The target was a DUF5675 family protein from Maridesulfovibrio: MKKLPPLDAFILRQPSTDQGTLGVLTIPEVNFKCFTIELPWLDNANGISCVPIGIYKLILRWSDHWKSYVYQFVRVPGRTAVQAHWGNVAGDKSKNFKSHSKGCVLLGSMVCQIWGQLAVGNSKNTFRKFLAATYGRDLLLEIREA

The starting antibody Fv, numbered sequentially along each chain, was: VH: QVQLQESGPGLVKPSETLSLTCTVSGFSEFDTEDHWVRQAPGKGLEWLGVIDSNGKTNYNTPFTSRLTISVDTSKNQFSLKLSSVTAADTAVYYCARDFMSAILHWGQGTLVTVSS VL: EIVLTQSPDFQSVTPKEKVTITCRASQSVKQYFHWYQQKPDQSPKLLIKHIEYLESGIPSRFSGSGSGTDFTLTINSLEAEDAATYYCQQSQSKPWTFGQGTKLEIK

Modelled complex:
Amino acid sequence: MKKLPPLDAFILRQPSTDQGTLGVLTIPEVNFKCFTIELPWLDNANGISCVPIGIYKLILRWSDHWKSYVYQFVRVPGRTAVQAHWGNVAGDKSKNFKSHSKGCVLLGSMVCQIWGQLAVGNSKNTFRKFLAATYGRDLLLEIREA
Amino acid sequence: QVQLQESGPGLVKPSETLSLTCTVSGFSEFDTEDHWVRQAPGKGLEWLGVIDSNGKTNYNTPFTSRLTISVDTSKNQFSLKLSSVTAADTAVYYCARDFMSAILHWGQGTLVTVSS
Amino acid sequence: EIVLTQSPDFQSVTPKEKVTITCRASQSVKQYFHWYQQKPDQSPKLLIKHIEYLESGIPSRFSGSGSGTDFTLTINSLEAEDAATYYCQQSQSKPWTFGQGTKLEIK
Repeated sequence: MKKLPPLDAFILRQPSTDQGTLGVLTIPEVNFKCFTIELPWLDNANGISCVPIGIYKLILRWSDHWKSYVYQFVRVPGRTAVQAHWGNVAGDKSKNFKSHSKGCVLLGSMVCQIWGQLAVGNSKNTFRKFLAATYGRDLLLEIREA
Repeated sequence: QVQLQESGPGLVKPSETLSLTCTVSGFSEFDTEDHWVRQAPGKGLEWLGVIDSNGKTNYNTPFTSRLTISVDTSKNQFSLKLSSVTAADTAVYYCARDFMSAILHWGQGTLVTVSS
Repeated sequence: EIVLTQSPDFQSVTPKEKVTITCRASQSVKQYFHWYQQKPDQSPKLLIKHIEYLESGIPSRFSGSGSGTDFTLTINSLEAEDAATYYCQQSQSKPWTFGQGTKLEIK
């Protein structure tokens, strides 16, 4: 009966590079913090850019693709199916970098290199800890640049 | 838990500079911005300006020539200087800190009276 | 600069009644719109951030709604402690701006 309010969450991005956009996700109420990586900023182009800075609501949804619950962004202008999930790299494919993201936020516990490319590590375990910390609550997320 | 406290003289003579300091205590892991807001007696809230952790400022238009906001990270303080004051600058001055682009933390406010 | 205009400026209300305060922005503020409560001789307190999200510790009788340029604060069943001045505020663009305030008094 009683629905808990959304958790407040904050991503502070570093400047984009062709290898991705690093950031830090913080959720103060549940004392959760991790690194993030997103695609480079490429003018909000669907499938190849990170999302614009702004305020987003995220909701937990089952994904048949991932065979897991993931967080889905509710209403991103000009985009569909933007999620937060696991993955290591989010580079610009047109410049021969690899990506596990089509605009999604990828979580990890460390910044590292994979295939000589900027990455976040320990991503699946970090995402499981993220789900445990949020416990199915909606998120109110602000994304902004340093 | 973040707390803010204004300090400075409560009385300033016309044409002089109003100078206030805000001391911030408590820890925040978030990139936040620090604000000054004032309220003339019986009037509404007026946003004066903001400073980020890098020292970058933004001032409300009427104050761009008279207002200086600065930060001293070694003391966990940020400050306000408003030059050439008149009676119209008499107000309660609040320092404040945002979270997620909303002003969450407010000081208790300090009355500054501009009078001869 | 984005101008916020509240209505009404003043309202005298009976306890238990529903109260509605509106705020209109001169241009879109997207999700960067907030409500504050200020009781006499106190600092403002954030009530609702980003249109509809109640800040921690705020009673559920308060709610916010609206989009873009037109916003509403609702107090579903007024209590005596809600006598205060209410301000809307936008943080879409600098300079940040407040509405002129709405003073609520209890009859």

All structures and outcomes below were computed, so gains and losses reflect predicted interface quality rather than measured affinity.

## Round 1: light Y53H

Light Y53H, in CDR-L2, gave a large predicted loss. The tyrosine had rested against target Pro6 and Leu140, whereas the histidine variant could not be placed reliably. A smaller, more polar ring probably covered this hydrophobic patch poorly.

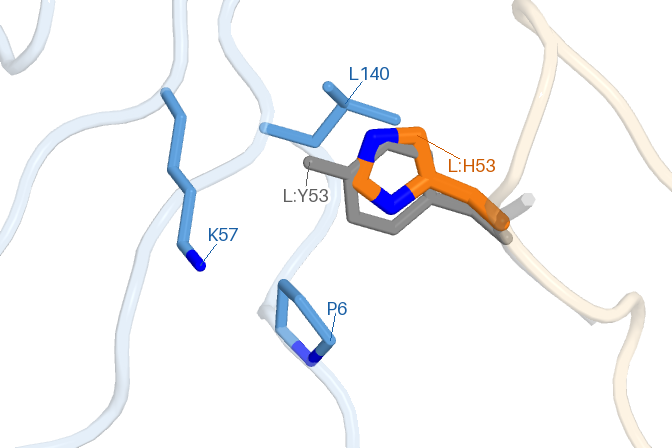
Light Y53H near target Pro6, Lys57 and Leu140, with the old side chain gray, the new one orange and target residues blue. These views use one predicted model apiece and draw its polar contacts as dashes; the discussion ignores those that don't recur across predictions.

## Round 2: heavy F99Y

Heavy F99Y, in CDR-H3, brought a predicted gain and entered the working design. Phenylalanine had contacted target Asp8 and Pro28; tyrosine lay against target Asp8 and Phe10 and hydrogen-bonded to the aspartate. Heavy Met100 also reached target Phe10, although heavy Phe30 left target Thr26. The hydroxyl likely helped by pairing with the carboxylate while the ring maintained packing.

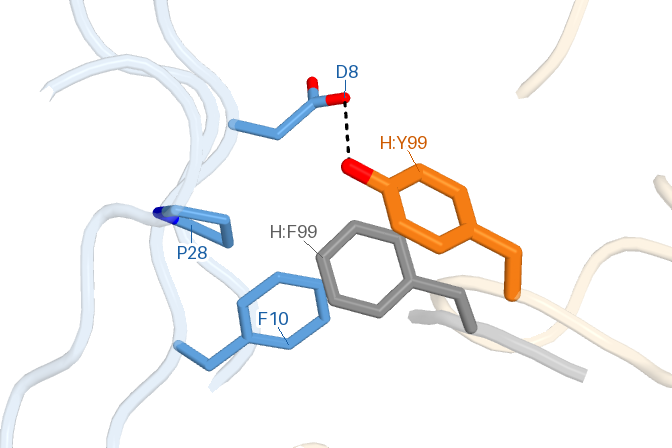
Heavy F99Y with target Asp8, Phe10 and Pro28.

## Round 3: light Y53I

A predicted loss followed light Y53I. Isoleucine still touched target Pro6 and Leu140, but heavy Met100 and Ser101 both lost contact with target Glu142. New polar contacts elsewhere apparently did not compensate, suggesting that hydrophobicity alone could not replace the tyrosine.

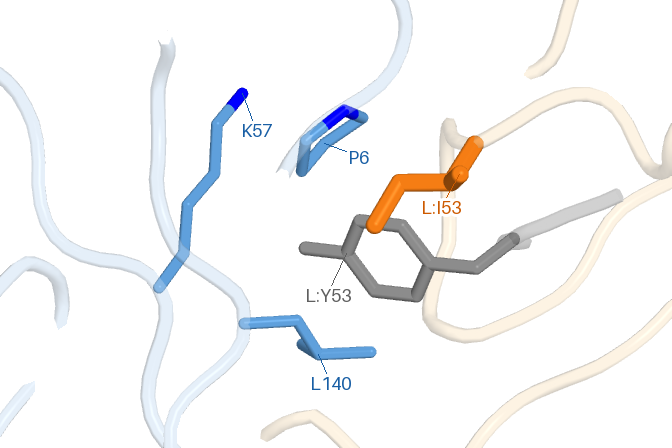
Light Y53I with target Pro6, Lys57 and Leu140.

## Round 4: heavy F30E

Heavy F30E, in CDR-H1, was kept as a predicted gain. Phenylalanine had met target Phe10 and Pro28, and glutamate retained only the former. These contacts did not explain the improvement, though a charged side chain may have suited a partly exposed position.

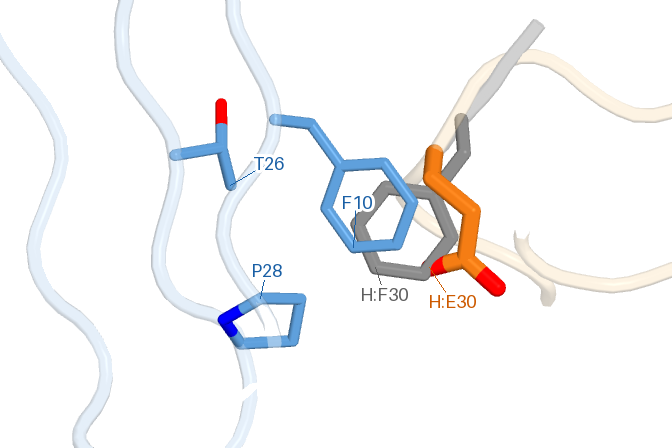
Heavy F30E with target Phe10, Thr26 and Pro28.

## Round 5: heavy E29P

Heavy E29P left the prediction essentially unchanged and was not adopted. The CDR-H1 glutamate had only grazed target Thr26 and Pro28, and proline settled against the latter, evidently to little effect.

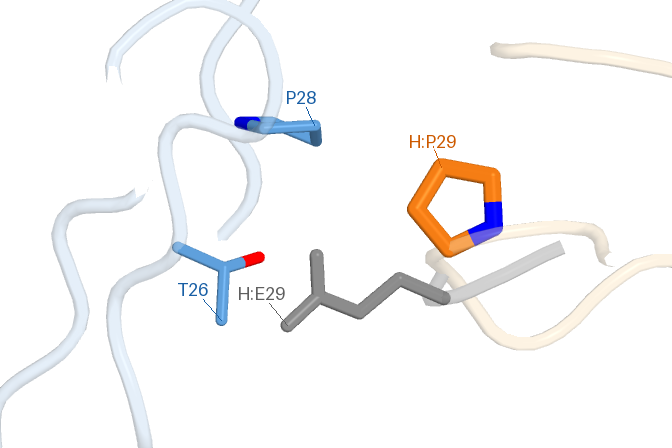
Heavy E29P with target Thr26 and Pro28.

## Round 6: light Y53V

With light Y53V came a large predicted loss. No dependable complex emerged, plausibly because valine was too short to span target Pro6 and Leu140 as tyrosine had.

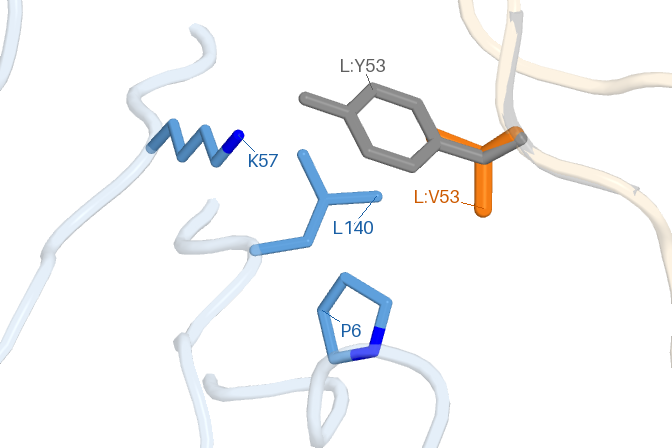
Light Y53V overlaid on the working design's pose, with target Pro6, Lys57 and Leu140.

## Round 7: heavy D31H/L104R and light Q31A

Together, heavy D31H/L104R and light Q31A were predicted to be neutral and were set aside. In CDR-H1, heavy His31 exchanged the aspartate's salt bridge and backbone hydrogen bond with target Arg144 for contact with target Phe10 and a hydrogen bond to target Thr26. Heavy Arg104, in CDR-H3, brushed target Asp8, while light Ala31, in CDR-L1, stayed against target Ile55. Heavy Glu30 and Ser101 lost target Phe10 and Arg144, respectively, so opposing effects may have cancelled.

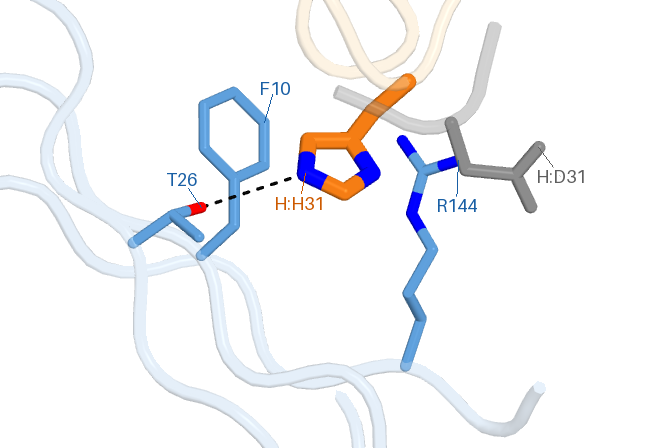
Heavy D31H with target Phe10, Thr26 and Arg144.

## Round 8: heavy S101D

Heavy S101D caused a large predicted loss. This CDR-H3 serine had hydrogen-bonded to target Glu142 and Arg144, and the variant's placement was uncertain. Aspartate probably repelled the glutamate, and could not donate a hydrogen bond as serine had.

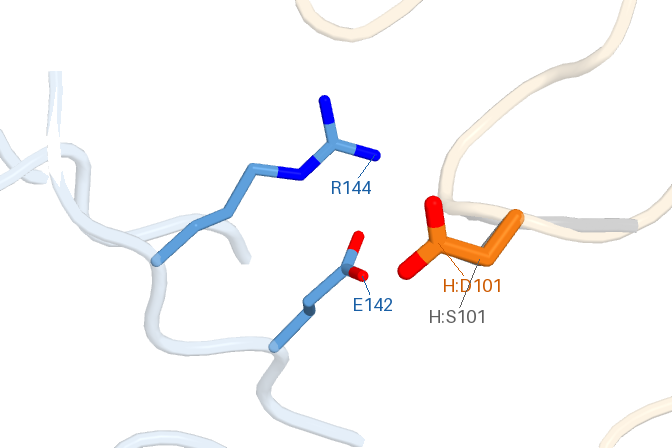
Heavy S101D overlaid on the working design's pose, with target Glu142 and Arg144.

## Round 9: light Y32R

The predicted loss from light Y32R, in CDR-L1, was large. Tyrosine had covered target Ile55, but arginine yielded no convincing arrangement. A flexible, charged side chain was presumably a poor partner for that nonpolar surface.

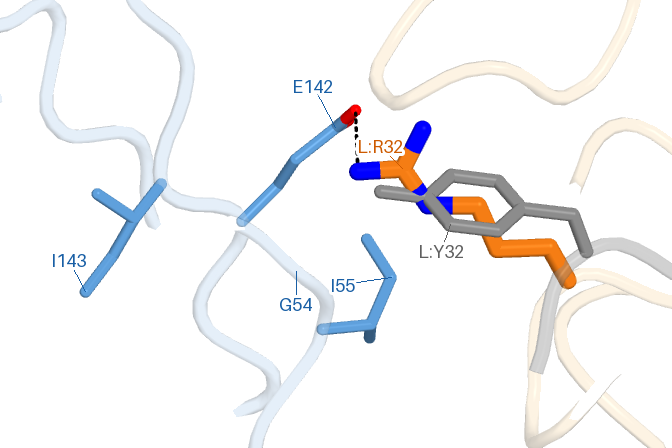
Light Y32R with target Gly54, Ile55, Glu142 and Ile143.

## Round 10: heavy Y99R

Heavy Y99R produced a large predicted loss. Arginine formed a salt bridge with target Asp8 but gave up the ring's packing against that residue and target Phe10. Hydrogen bonds from heavy Asp31 to target Arg144 and heavy Ser101 to target Glu142 also disappeared. Despite new contacts elsewhere, complementary charge seemed unable to replace the aromatic fit.

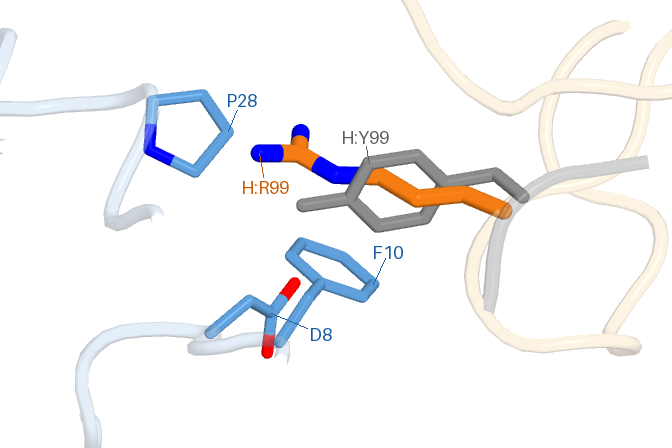
Heavy Y99R with target Asp8, Phe10 and Pro28.

## Round 11: light H50I

Light H50I, in CDR-L2, resulted in a predicted loss. Both side chains contacted target Ile55, but neighbouring contacts rearranged and heavy Ser101 lost its hydrogen bond to target Arg144. Accommodating isoleucine may have shifted the interface.

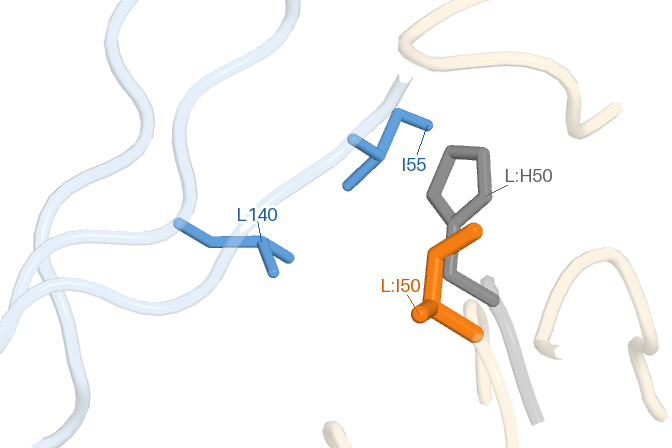
Light H50I with target Ile55 and Leu140.

## Round 12: light Y53D

A large predicted loss accompanied light Y53D, which left the binding geometry unresolved. Aspartate would have put a short, charged group where tyrosine met target Pro6 and Leu140. Alongside the histidine, isoleucine and valine results, this suggested a need for a large aromatic surface.

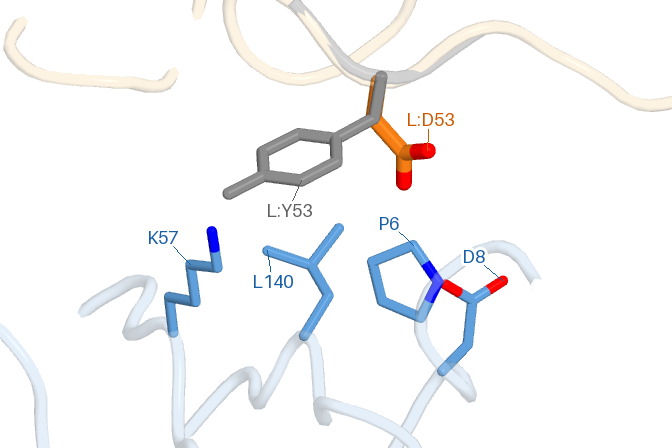
Light Y53D overlaid on the working design's pose, with target Pro6, Asp8, Lys57 and Leu140.

## Round 13: heavy Y99I/S101Y and light H50I

Combining heavy Y99I/S101Y with light H50I led to a large predicted loss and no trustworthy model. The substitutions removed the tyrosine bonded to target Asp8, added bulk beside target Glu142 and Arg144, and repeated an unfavorable light-chain change. Their individual shares could not be separated.

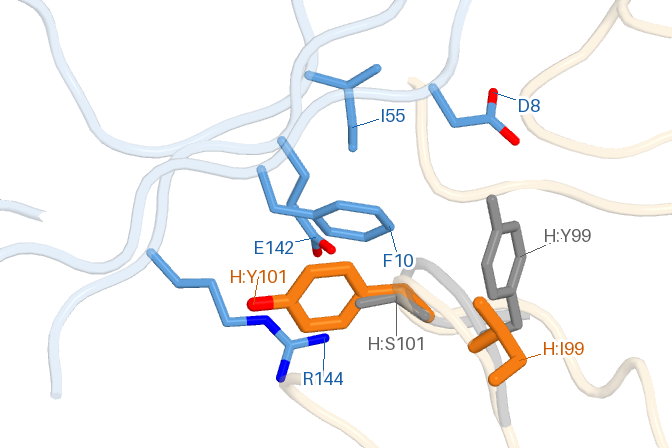
Heavy Y99I/S101Y overlaid on the working design's pose, with target Asp8, Phe10, Ile55, Glu142 and Arg144.

## Round 14: light Y32I

Light Y32I incurred a large predicted loss, with no well-defined complex. Since hydrophobic isoleucine fared poorly, as arginine had, the contact with target Ile55 probably depended on the tyrosine's broad, flat ring.

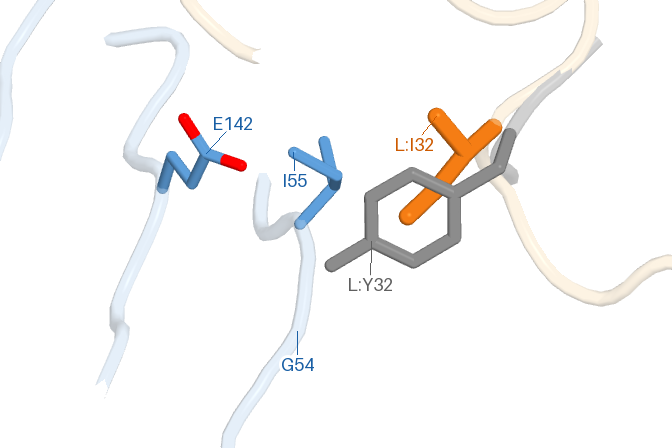
Light Y32I overlaid on the working design's pose, with target Gly54, Ile55 and Glu142.

## Round 15: heavy E29A/S101T and light H50D

For heavy E29A/S101T with light H50D, the predicted loss was large and the placement unreliable. Light Asp50 may have brought charge against target Ile55, or the extra methyl of heavy Thr101 may have disturbed bonding to target Glu142 and Arg144. Heavy Glu29 had made only marginal contact, but none of these substitutions was tested alone.

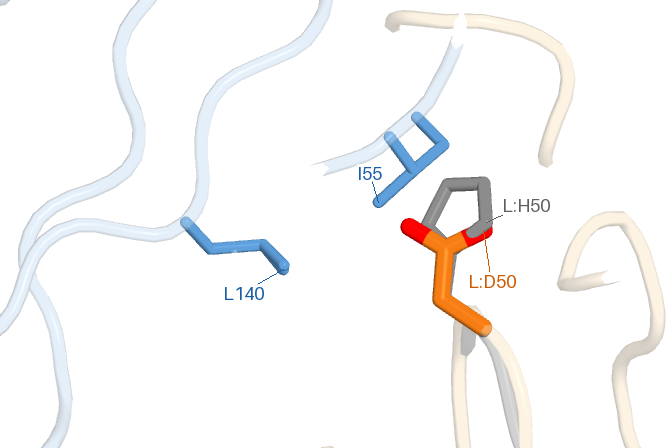
Light H50D overlaid on the working design's pose, with target Ile55 and Leu140.

## Round 16: heavy D31H and light H50V/E55A

Heavy D31H with light H50V/E55A delivered a predicted gain, and all three joined the working design. Heavy His31 lay against target Phe10 and Leu12 and kept the backbone hydrogen bond to target Arg144, whose salt bridge passed from heavy Asp31 to heavy Asp98. Light Val50 contacted target Leu140 as well as Ile55, although light Gln31 lost the latter.

Light position 55 made no stable contact before or after, but its glutamate had initially sat near target Asp8, so alanine may have eased repulsion. No single substitution could be credited, particularly as heavy D31H had also appeared in a neutral combination.

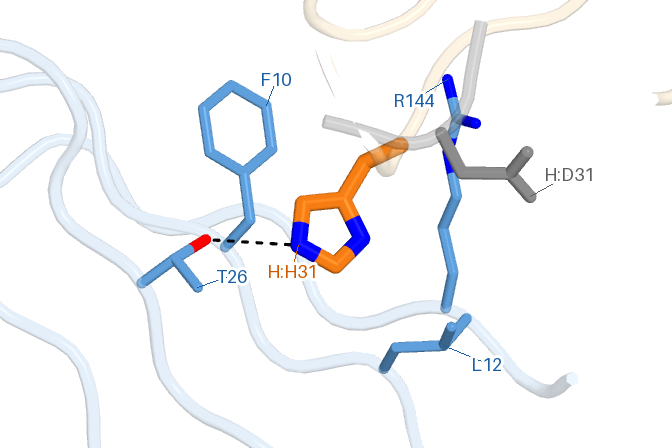
Heavy D31H with target Phe10, Leu12, Thr26 and Arg144.

## Round 17: heavy Y99D

Heavy Y99D registered a large predicted loss, and the variant could not be positioned with confidence. Aspartate lacked the ring that met target Phe10 and probably repelled target Asp8, the tyrosine's hydrogen-bond partner.

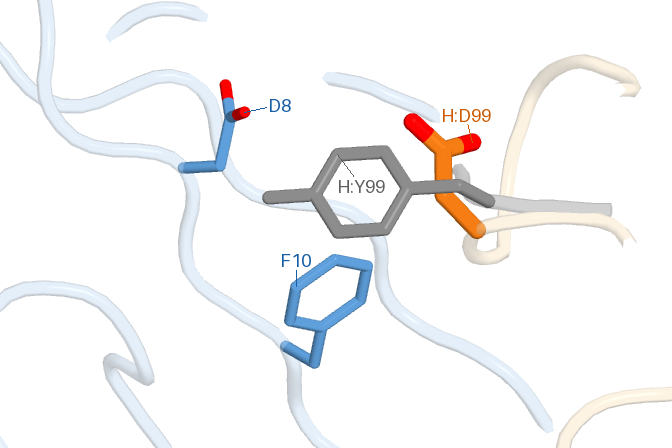
Heavy Y99D overlaid on the working design's pose, with target Asp8 and Phe10.

## The final design

The best design came from round 16 and carried heavy F30E/D31H/F99Y and light H50V/E55A: VH: QVQLQESGPGLVKPSETLSLTCTVSGFSEEHTEDHWVRQAPGKGLEWLGVIDSNGKTNYNTPFTSRLTISVDTSKNQFSLKLSSVTAADTAVYYCARDYMSAILHWGQGTLVTVSS VL: EIVLTQSPDFQSVTPKEKVTITCRASQSVKQYFHWYQQKPDQSPKLLIKVIEYLASGIPSRFSGSGSGTDFTLTINSLEAEDAATYYCQQSQSKPWTFGQGTKLEIK

It showed a large predicted gain over the start. Its confidently modelled interface also included a salt bridge from heavy Glu30 to target Lys33, a possible benefit not seen in round 4.

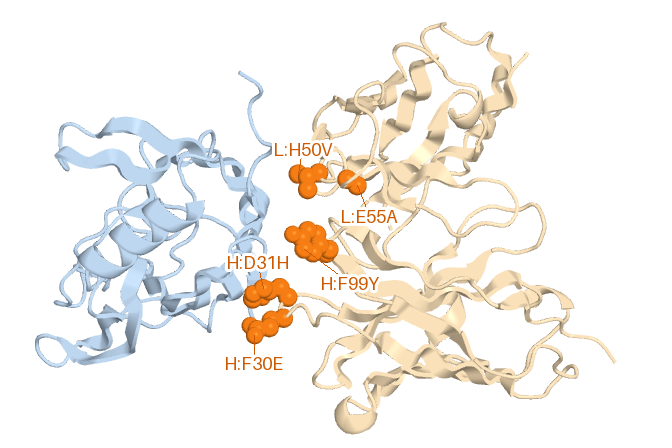
The final complex, with the target pale blue, the binder pale orange and side chains that differ from the start as orange spheres.

Against this target, the predictions favored a CDR-H3 that combined packing with hydrogen bonds: heavy Tyr99 on target Asp8 and Phe10, hydrophobic heavy Met100 across target Phe10 and Leu140, and small heavy Ser101 bonded to target Glu142 and Arg144. They also favored aromatic light Tyr32 over target Gly54 and Ile55, and light Tyr53 over target Pro6 and Leu140. Around this core, heavy Glu30, heavy Asp98 and light Lys49 paired with target Lys33, Arg144 and Asp8, respectively. Heavy His31, compact light Val50 and uncharged light Ala55 were supported only as a set. The predictions disfavored replacing any of the three tyrosines with smaller or charged residues, even for a salt bridge, as well as isoleucine at light position 50 and acidic side chains beside target Asp8 or Glu142.